# Designing a minibinder for a DUF2190 protein

How can a small protein satisfy exposed backbone, hydrophobic side chains and acidic groups on a single surface? That is the problem posed by this site on a DUF2190 family protein from Pseudomonas aeruginosa.

Target sequence: MAKNYVEDGNVLTLIAPADGVQSGVPAVIGDLVVVPLVDAAAGEPFAGKTGGVWSLPAAAGLTQGAKCSVLDGELVAAATADSVAFGTITEP

Starting 93-residue minibinder: SHVRVRGENVIRDDEDGITFQLVRAEMLDPDRQRLRFLVDTTDRALVERIRDRLNARAARNPERYGMAATYTLEQVGDRLYLVATLRPLPPRQ

This is the structural model for those sequences.
């Protein structure tokens, strides 16, 4: 079941990083965070969305209205070391 | 667990403290994609220096997106946009 559906972000075609990407698991590509629409092995092209509203894997403790980041395929608190910013929590 | 996020890409240029908000990503044709960033300053000369720095970095390190990137500046009224155009990389040696 697609828990991280919807909505309306723009799609890019990008190259999967060394660990590959999984559909619905946010991935950091350079300075960007995208949500892949397909699985892809390292070095393969894949379609990913740059925005929209998503239900994504997340660490505990994120609250509505808080800025968040991505680290290791999940949403984390914005201040988390080595994480990349990716928007605002709309529903914990 | 899963939480709901409104995803947004905002990139900070640490050297000049300027932020770029991705406001549009689009596919122009099969081999070319464009990212439009709204820049948080009206200082055109500053943004031109940043554009030139980004182009120099993209020429040296194309792995940033796995794609070749070229940066241009667009002005619409009082708003400055930094535009990255992405194309496939040739095979690297």
């Amino acid at each position: 079941m697609a828990k991280n559906y919807v909505e309306d972000g723009n799609v890019l075609t990008l190259i999967a990083p060394a660990d590959g990407v999984q559909s619905g698991v946010p991935a950091v590509i350079g300075d960007l965070v995208v949500v892949p629409l397909v699985d892809a092995a390292a070095g393969e092209p894949f379609a990913g969305k740059t925005g929209g509203v998503w239900s994504l894997p997340a660490a505990a403790g994120l609250t509505q209205g808080a800025k968040c980041s991505v680290l290791d395929g999940e949403l984390v608190a914005a201040a988390t070391a080595d994480s990349v910013a990716f928007g605002t929590i709309t529903e914990p | 667990s899963h939480v709901r996020v409104r995803g947004e890409n905002v990139i900070r240029d640490d050297e000049d403290g300027i932020t770029f908000q991705l406001v549009r990503a689009e596919m122009l044709d099969p081999d070319r994609q464009r990212l439009r960033f709204l820049v948080d300053t009206t200082d055109r000369a500053l943004v031109e220096r940043i554009r030139d720095r980004l182009n120099a970095r993209a020429a040296r390190n194309p792995e940033r997106y796995g794609m070749a990137a070229t940066y241009t500046l667009e002005q619409v009224g009082d708003r400055l946009y930094l535009v990255a155009t992405l194309r496939p990389l040739p095979p690297r040696q």

All structures here are modeled, and every binding effect is predicted rather than measured. Each design is compared with the reference, the best design so far, and mutations carry forward only when their design becomes the reference. Residues belong to the binder unless labelled as the target's.

## Design 1: Ser1Tyr + His2Trp + Arg6Ala

At the N-terminus, Ser1 pairs with target Ala58. In strand 1, His2 lies against target Ser55 to Pro57, and Arg6 against target Val53. What do larger aromatics and an alanine do here?

Result: Computed binding goes down sharply. No reliable pose emerges, so contacts cannot explain why.

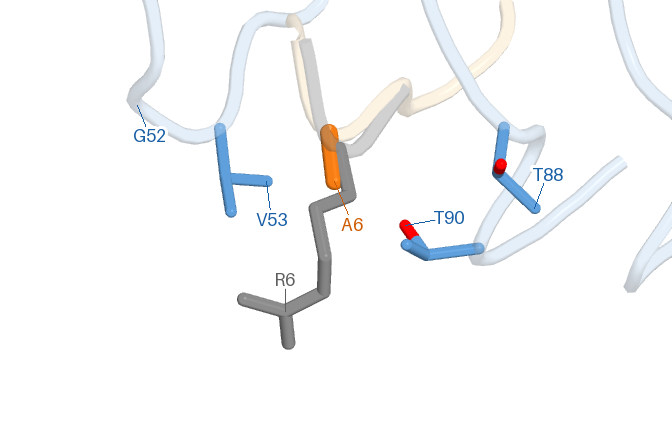
Arg6Ala near target Val53 and Thr88, with the old side chain gray, the new one orange and target residues blue. Only one of the repeated predictions is pictured each time, with dashes for its possible hydrogen bonds; the text follows the consensus of the predictions, so the two can differ.

## Design 2: Ala25Met

Ala25, in strand 4, rests against target Asn10 and Leu12. How does methionine fare?

Result: The design ranks far worse and cannot be placed with confidence. The longer side chain may lack room.

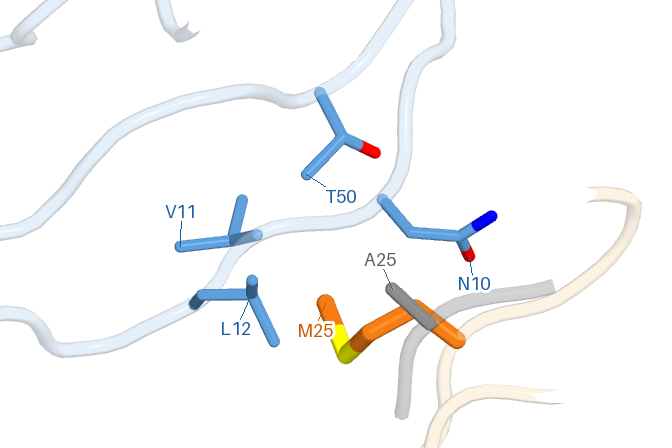
Ala25Met, laid onto the earlier pose, near target Asn10 and Leu12.

## Design 3: Pro30Asp + Asn61Arg + Pro88Val

Loop residue Pro30, Asn61 in helix 1 and Pro88 in strand 7 have no lasting target contact. Does replacing them matter?

Result: Predicted affinity increases, making this the reference. The pose shifts and Val88 settles against target Ile15, Pro17 and Gly43, while Asp30 and Arg61 only graze the target. Added hydrophobic contact plausibly helps, though no mutation is isolated.

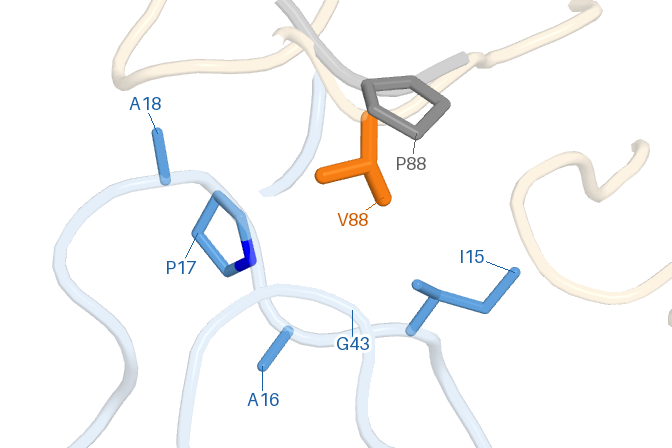
Pro88Val near target Ile15, Pro17 and Gly43, with the old binder laid onto the new pose.

## Design 4: Glu8Arg + Tyr71Trp + Arg79Glu

Loop residue Glu8 forms a salt bridge with target Lys67 and a hydrogen bond with target Thr88. Tyr71 (strand 6) hydrogen-bonds to target Asp31, while Arg79 (strand 7) has no regular partner. What follows from reversing both charges and enlarging the ring?

Result: The design underperforms in silico. Arg8 keeps only backbone pairing, and Trp71 touches target Asp31 without a hydrogen bond. Either polar loss could contribute.

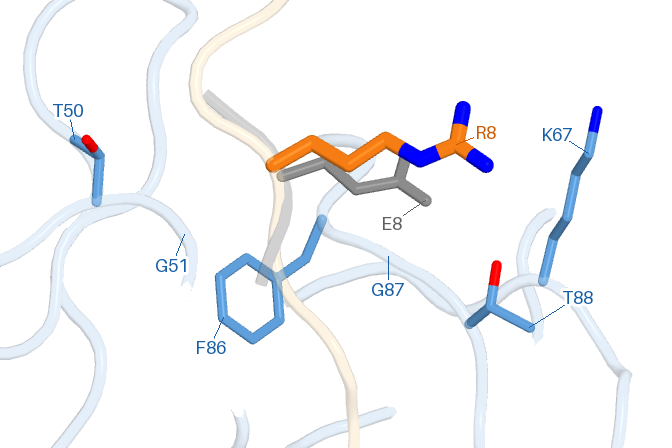
Glu8Arg near target Lys67, Phe86 and Thr88.

## Design 5: Arg6Gln + Arg57Tyr + Pro91Ala

Arg6 covers target Val53, helical Arg57 forms a salt bridge with target Asp31, and loop residue Pro91 brushes target Ala18. What if both arginines become neutral and the proline becomes alanine?

Result: The calculation strongly disfavors this. Gln6 preserves the strand contacts, but Tyr57 disengages, making the lost salt bridge a likely contributor.

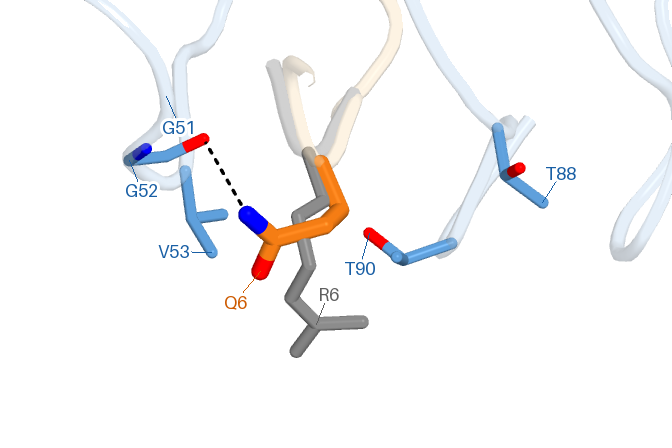
Arg6Gln near target Gly52, Val53 and Thr88.

## Design 6: Val3Thr + Arg24Tyr + Gly66Ala

Val3 (strand 1) touches target Ala58 and Pro92, Arg24 (strand 4) lacks a stable contact, and loop residue Gly66 pairs with the backbone of target Ala18. How do threonine, tyrosine and alanine compare?

Result: Predicted affinity decreases. Thr3 stays paired and Tyr24 reaches target Tyr5, but Ala66 loses the backbone hydrogen bond. That loss, or the Thr3 hydroxyl among hydrophobic neighbors, may be responsible.

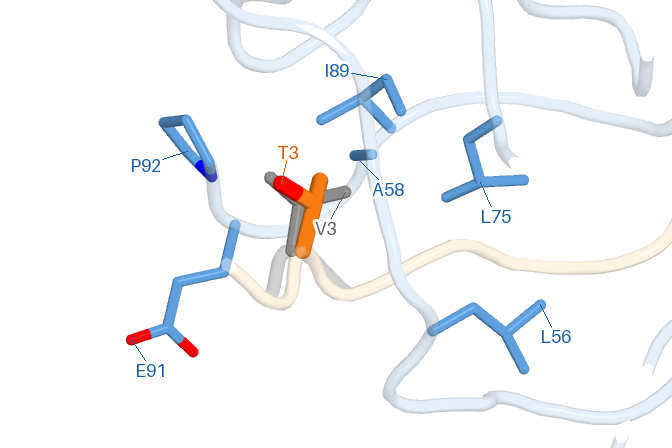
Val3Thr near target Ala58, Leu75, Ile89 and Pro92.

## Design 7: Glu8Ala + Leu54Ala + Glu63Asp

Glu8 engages target Lys67 and Thr88. In the helix, Leu54 skims target Asp31 and Glu63 has no lasting contact. What does shortening all three do?

Result: It ranks far worse. Ala8 retains backbone pairing but loses the polar side-chain bonds, a probable cost. Ala54 might also weaken the binder's fold.

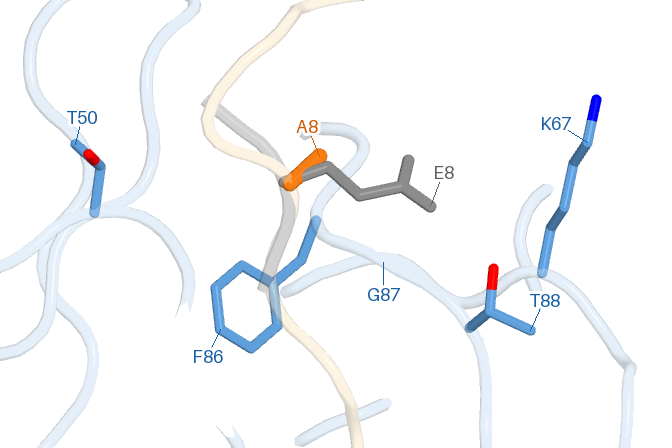
Glu8Ala near target Lys67, Phe86 and Thr88.

## Design 8: Val3Ala + Arg61Glu + Arg64Asn

Val3 meets target Ala58 and Pro92, Arg61 grazes target Asp82, and helical Arg64 has no settled partner. What comes of a smaller position 3 and a less positive helix?

Result: Computed binding goes down steeply. Ala3 no longer reaches target Ala58, and Glu61 sits near target Asp82. Lost packing and charge repulsion may both count.

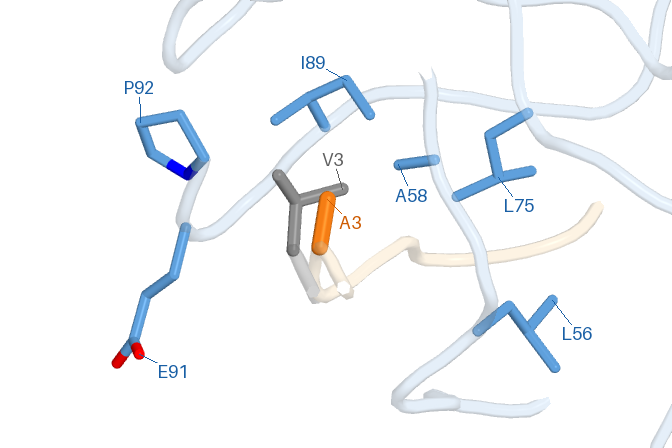
Val3Ala near target Leu56, Ala58 and Pro92.

## Design 9: Ile11Val

Ile11, in strand 2, leans on target Asp31. What does removing a methyl group do?

Result: The calculation favors it, and it becomes the reference. Val11 keeps that contact, and Leu22 now meets target Leu32. The smaller side chain may let nearby surfaces fit more closely.

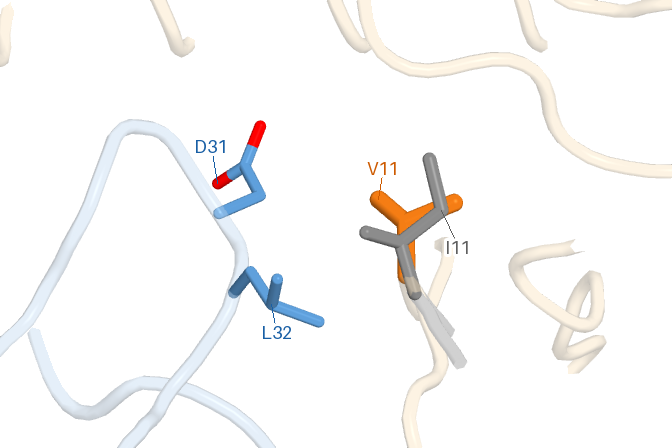
Ile11Val near target Asp31 and Leu32.

## Design 10: Val3Ile + Arg4Gln + Asn9Ser

Val3 touches target Ala58 and Pro92, neighboring Arg4 forms a salt bridge with target Glu91, and loop residue Asn9 hydrogen-bonds to target Thr50. How do isoleucine, glutamine and serine fare?

Result: The design ranks worse. Ile3 adds hydrophobic contact and Ser9 keeps the hydrogen bond. Gln4 trades the salt bridge for a hydrogen bond to target Thr90, possibly a poor exchange.

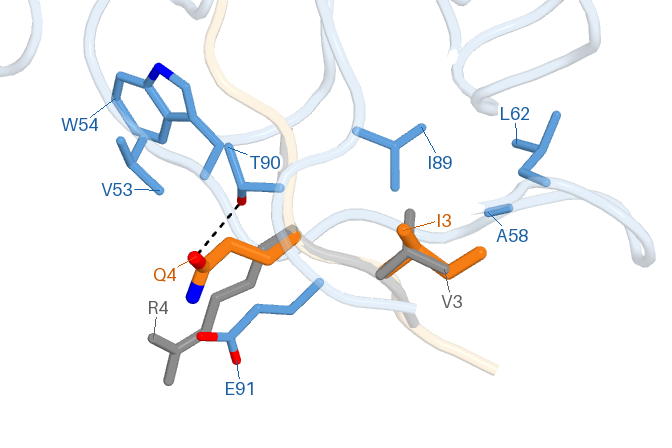
Arg4Gln and Val3Ile near target Leu62, Ile89, Thr90 and Glu91.

## Design 11: Glu8Pro + Val11Ile + Val88Arg

Glu8 pairs with the backbone of target Phe86, Val11 touches target Asp31, and Val88 covers target Ile15, Pro17 and Gly43. What do proline, isoleucine and arginine change?

Result: Predicted affinity decreases greatly. In a shifted pose, Pro8 pairs with target Gly51 instead, and Arg88 retains only target Ile15. Proline's missing amide hydrogen may disrupt the original pairing, though the effects are not separated.

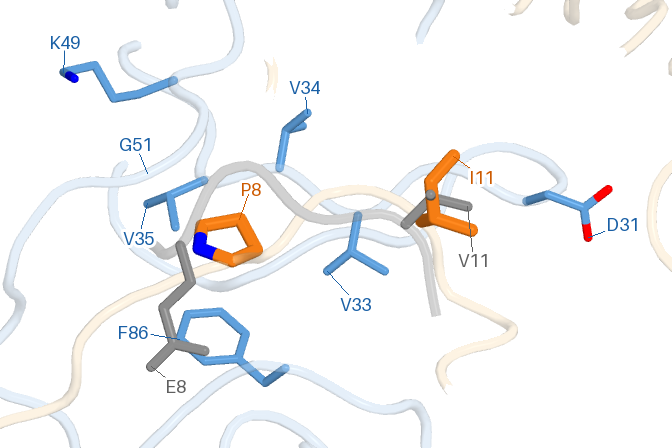
Glu8Pro and Val11Ile near target Asp31, Gly51 and Phe86, with the old binder laid onto the new pose.

## Design 12: Val5Ser + Leu89Met + Arg92Tyr

Val5 (strand 1) nestles among target Trp54, Cys68, Leu75 and Phe86. In the tail, Leu89 brushes target Ala18 and Arg92 forms a salt bridge with target Asp19. How do serine, methionine and tyrosine compare?

Result: They underperform in silico by a wide margin. Ser5 keeps its backbone bond but loses much of the packing, and Tyr92 loses the salt bridge. Serine probably suits this hydrophobic pocket poorly, though it is not tested alone.

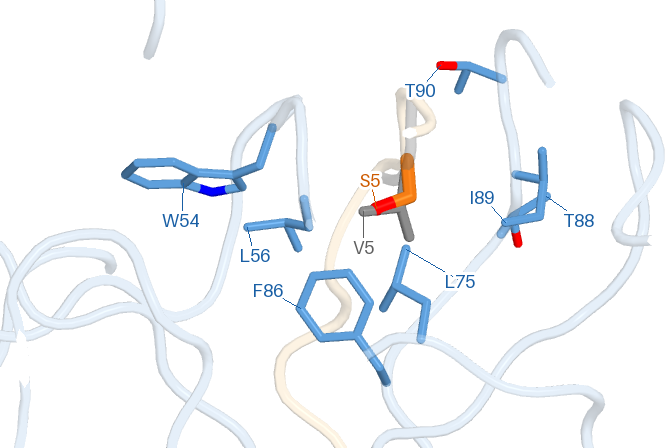
Val5Ser near target Trp54, Leu75 and Phe86.

## Design 13: Gly7Ala + Thr19Gln + Met27Arg

Gly7 (strand 1) pairs with target Gly52, Thr19 (strand 3) lacks a regular contact, and Met27 (strand 4) touches target Ile15. What do larger side chains do?

Result: Computed binding goes up, and this becomes the reference. Ala7 stays paired and adds contact with target Gly51 and Phe86. Gln19 grazes target Lys67, and Arg27 still meets target Ile15. The new methyl may fill a small gap, but the gain belongs to the set.

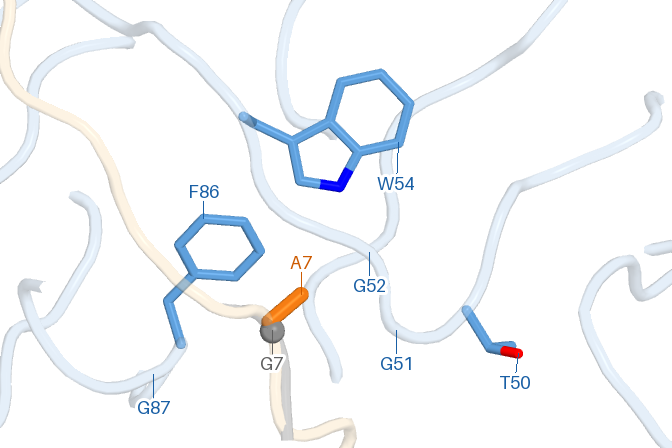
Gly7Ala near target Gly51, Gly52 and Phe86.

## Design 14: Val11Leu

Val11 rests against target Asp31. How does leucine compare?

Result: It ranks worse. Leu11 keeps the contact, but Val5 loses target Cys68 and Arg61 loses its hydrogen bond to target Ser83. Since valine also outperforms isoleucine in silico, extra bulk here may disturb the wider fit.

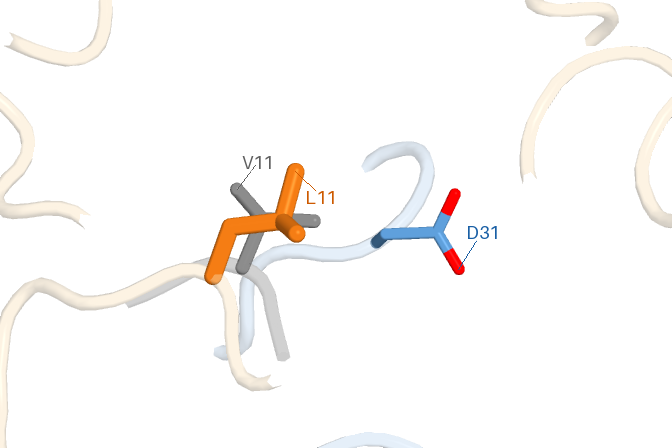
Val11Leu beside target Asp31.

## Design 15: Val11Leu + Ala56Glu + Ala59Glu

Val11 touches target Asp31, while helical Ala56 and Ala59 have no lasting contact. What if glutamates accompany the leucine?

Result: Predicted affinity decreases sharply, more than with leucine alone. Neither glutamate engages the target, yet Arg64 loses a salt bridge to target Asp72. Added negative charge may unsettle the helix beside this acidic surface.

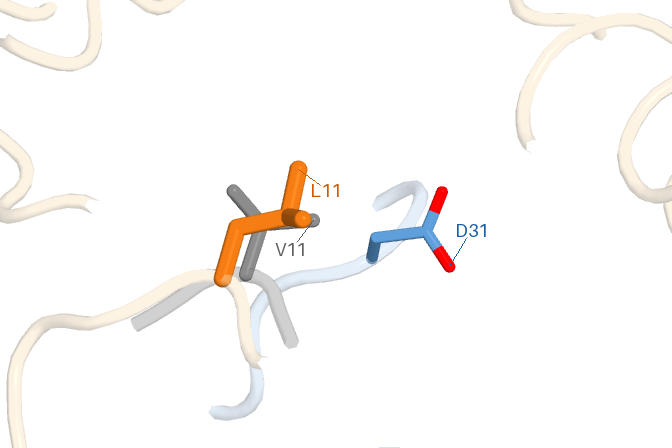
Val11Leu next to target Asp31.

## Design 16: Arg4Ala + Glu8Leu + Asn9Gln

Arg4 and Glu8 form salt bridges with target Glu91 and Lys67 respectively, and Asn9 touches target Thr50. What follows from removing both charges and lengthening the amide?

Result: The design is strongly disfavored by the calculation. Backbone pairing survives and Gln9 also reaches target Gly51, but the salt bridges vanish, which likely explains much of the drop.

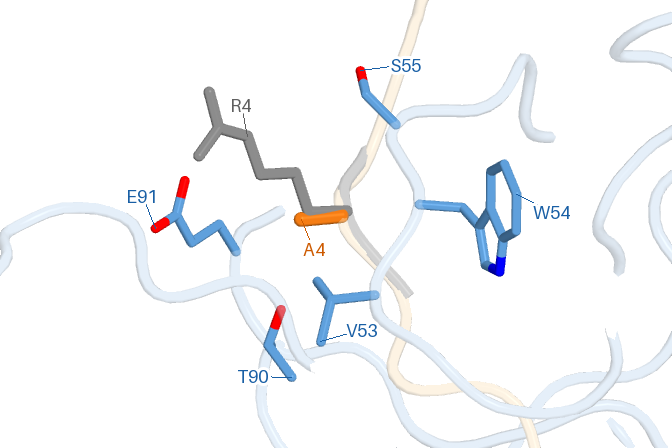
Arg4Ala near target Ser55, Thr90 and Glu91.

## Design 17: Leu22Ser + Arg64Glu + Tyr71Trp

Loop residue Leu22 touches target Leu32, Arg64 pairs its charge with target Asp72, and Tyr71 hydrogen-bonds to target Asp31. How do serine, glutamate and tryptophan fare?

Result: Computed binding goes down. Ser22 loses contact, Glu64 lies near like-charged target Asp82, and Trp71 lacks the hydrogen bond. Any of these could contribute.

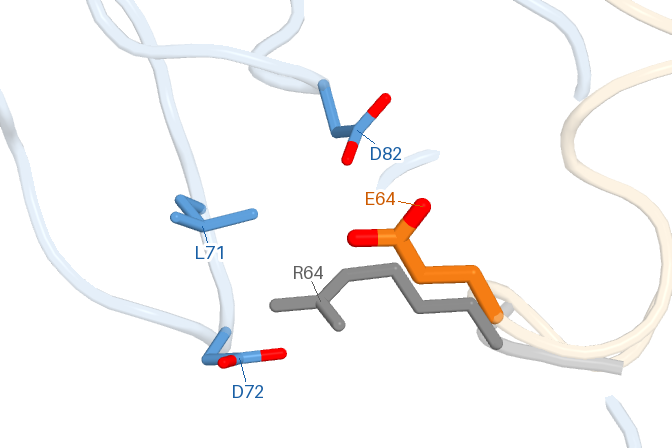
Arg64Glu near target Asp72 and Asp82.

## What does this target want from a binder?

Design 13 is the overall best, ranking far better than the start in predicted binding. It carries Gly7Ala + Ile11Val + Thr19Gln + Met27Arg + Pro30Asp + Asn61Arg + Pro88Val.

Final sequence: SHVRVRAENVVRDDEDGIQFQLVRAERLDDDRQRLRFLVDTTDRALVERIRDRLNARAARRPERYGMAATYTLEQVGDRLYLVATLRVLPPRQ

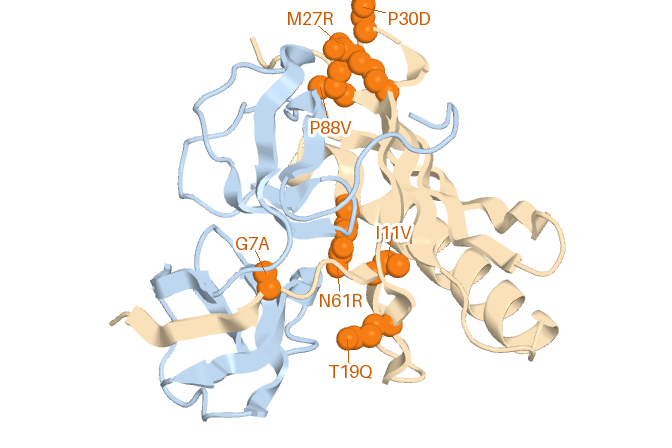
The final complex, with the target pale blue, the binder pale orange and side chains that differ from the start as orange spheres.

The predictions favor a first strand that pairs with target backbone on both sides. Its small hydrophobic residues, Val3, Val5 and Ala7, supply packing, while Arg4 and Glu8 complement target Glu91 and Lys67. Elsewhere they favor compact Val11, hydrophobic Leu22 and Val88, glycine at 66, the Tyr71 hydroxyl, and helix arginines at 57, 61 and 64 facing target aspartates.

They disfavor extra bulk at 11 or 25, polar residues at 3 or 5, removal of the salt bridges, and added acidic residues on the helix. Only positions 11 and 25 are tested singly, so the other preferences are inferred from combined mutations and modeled contacts.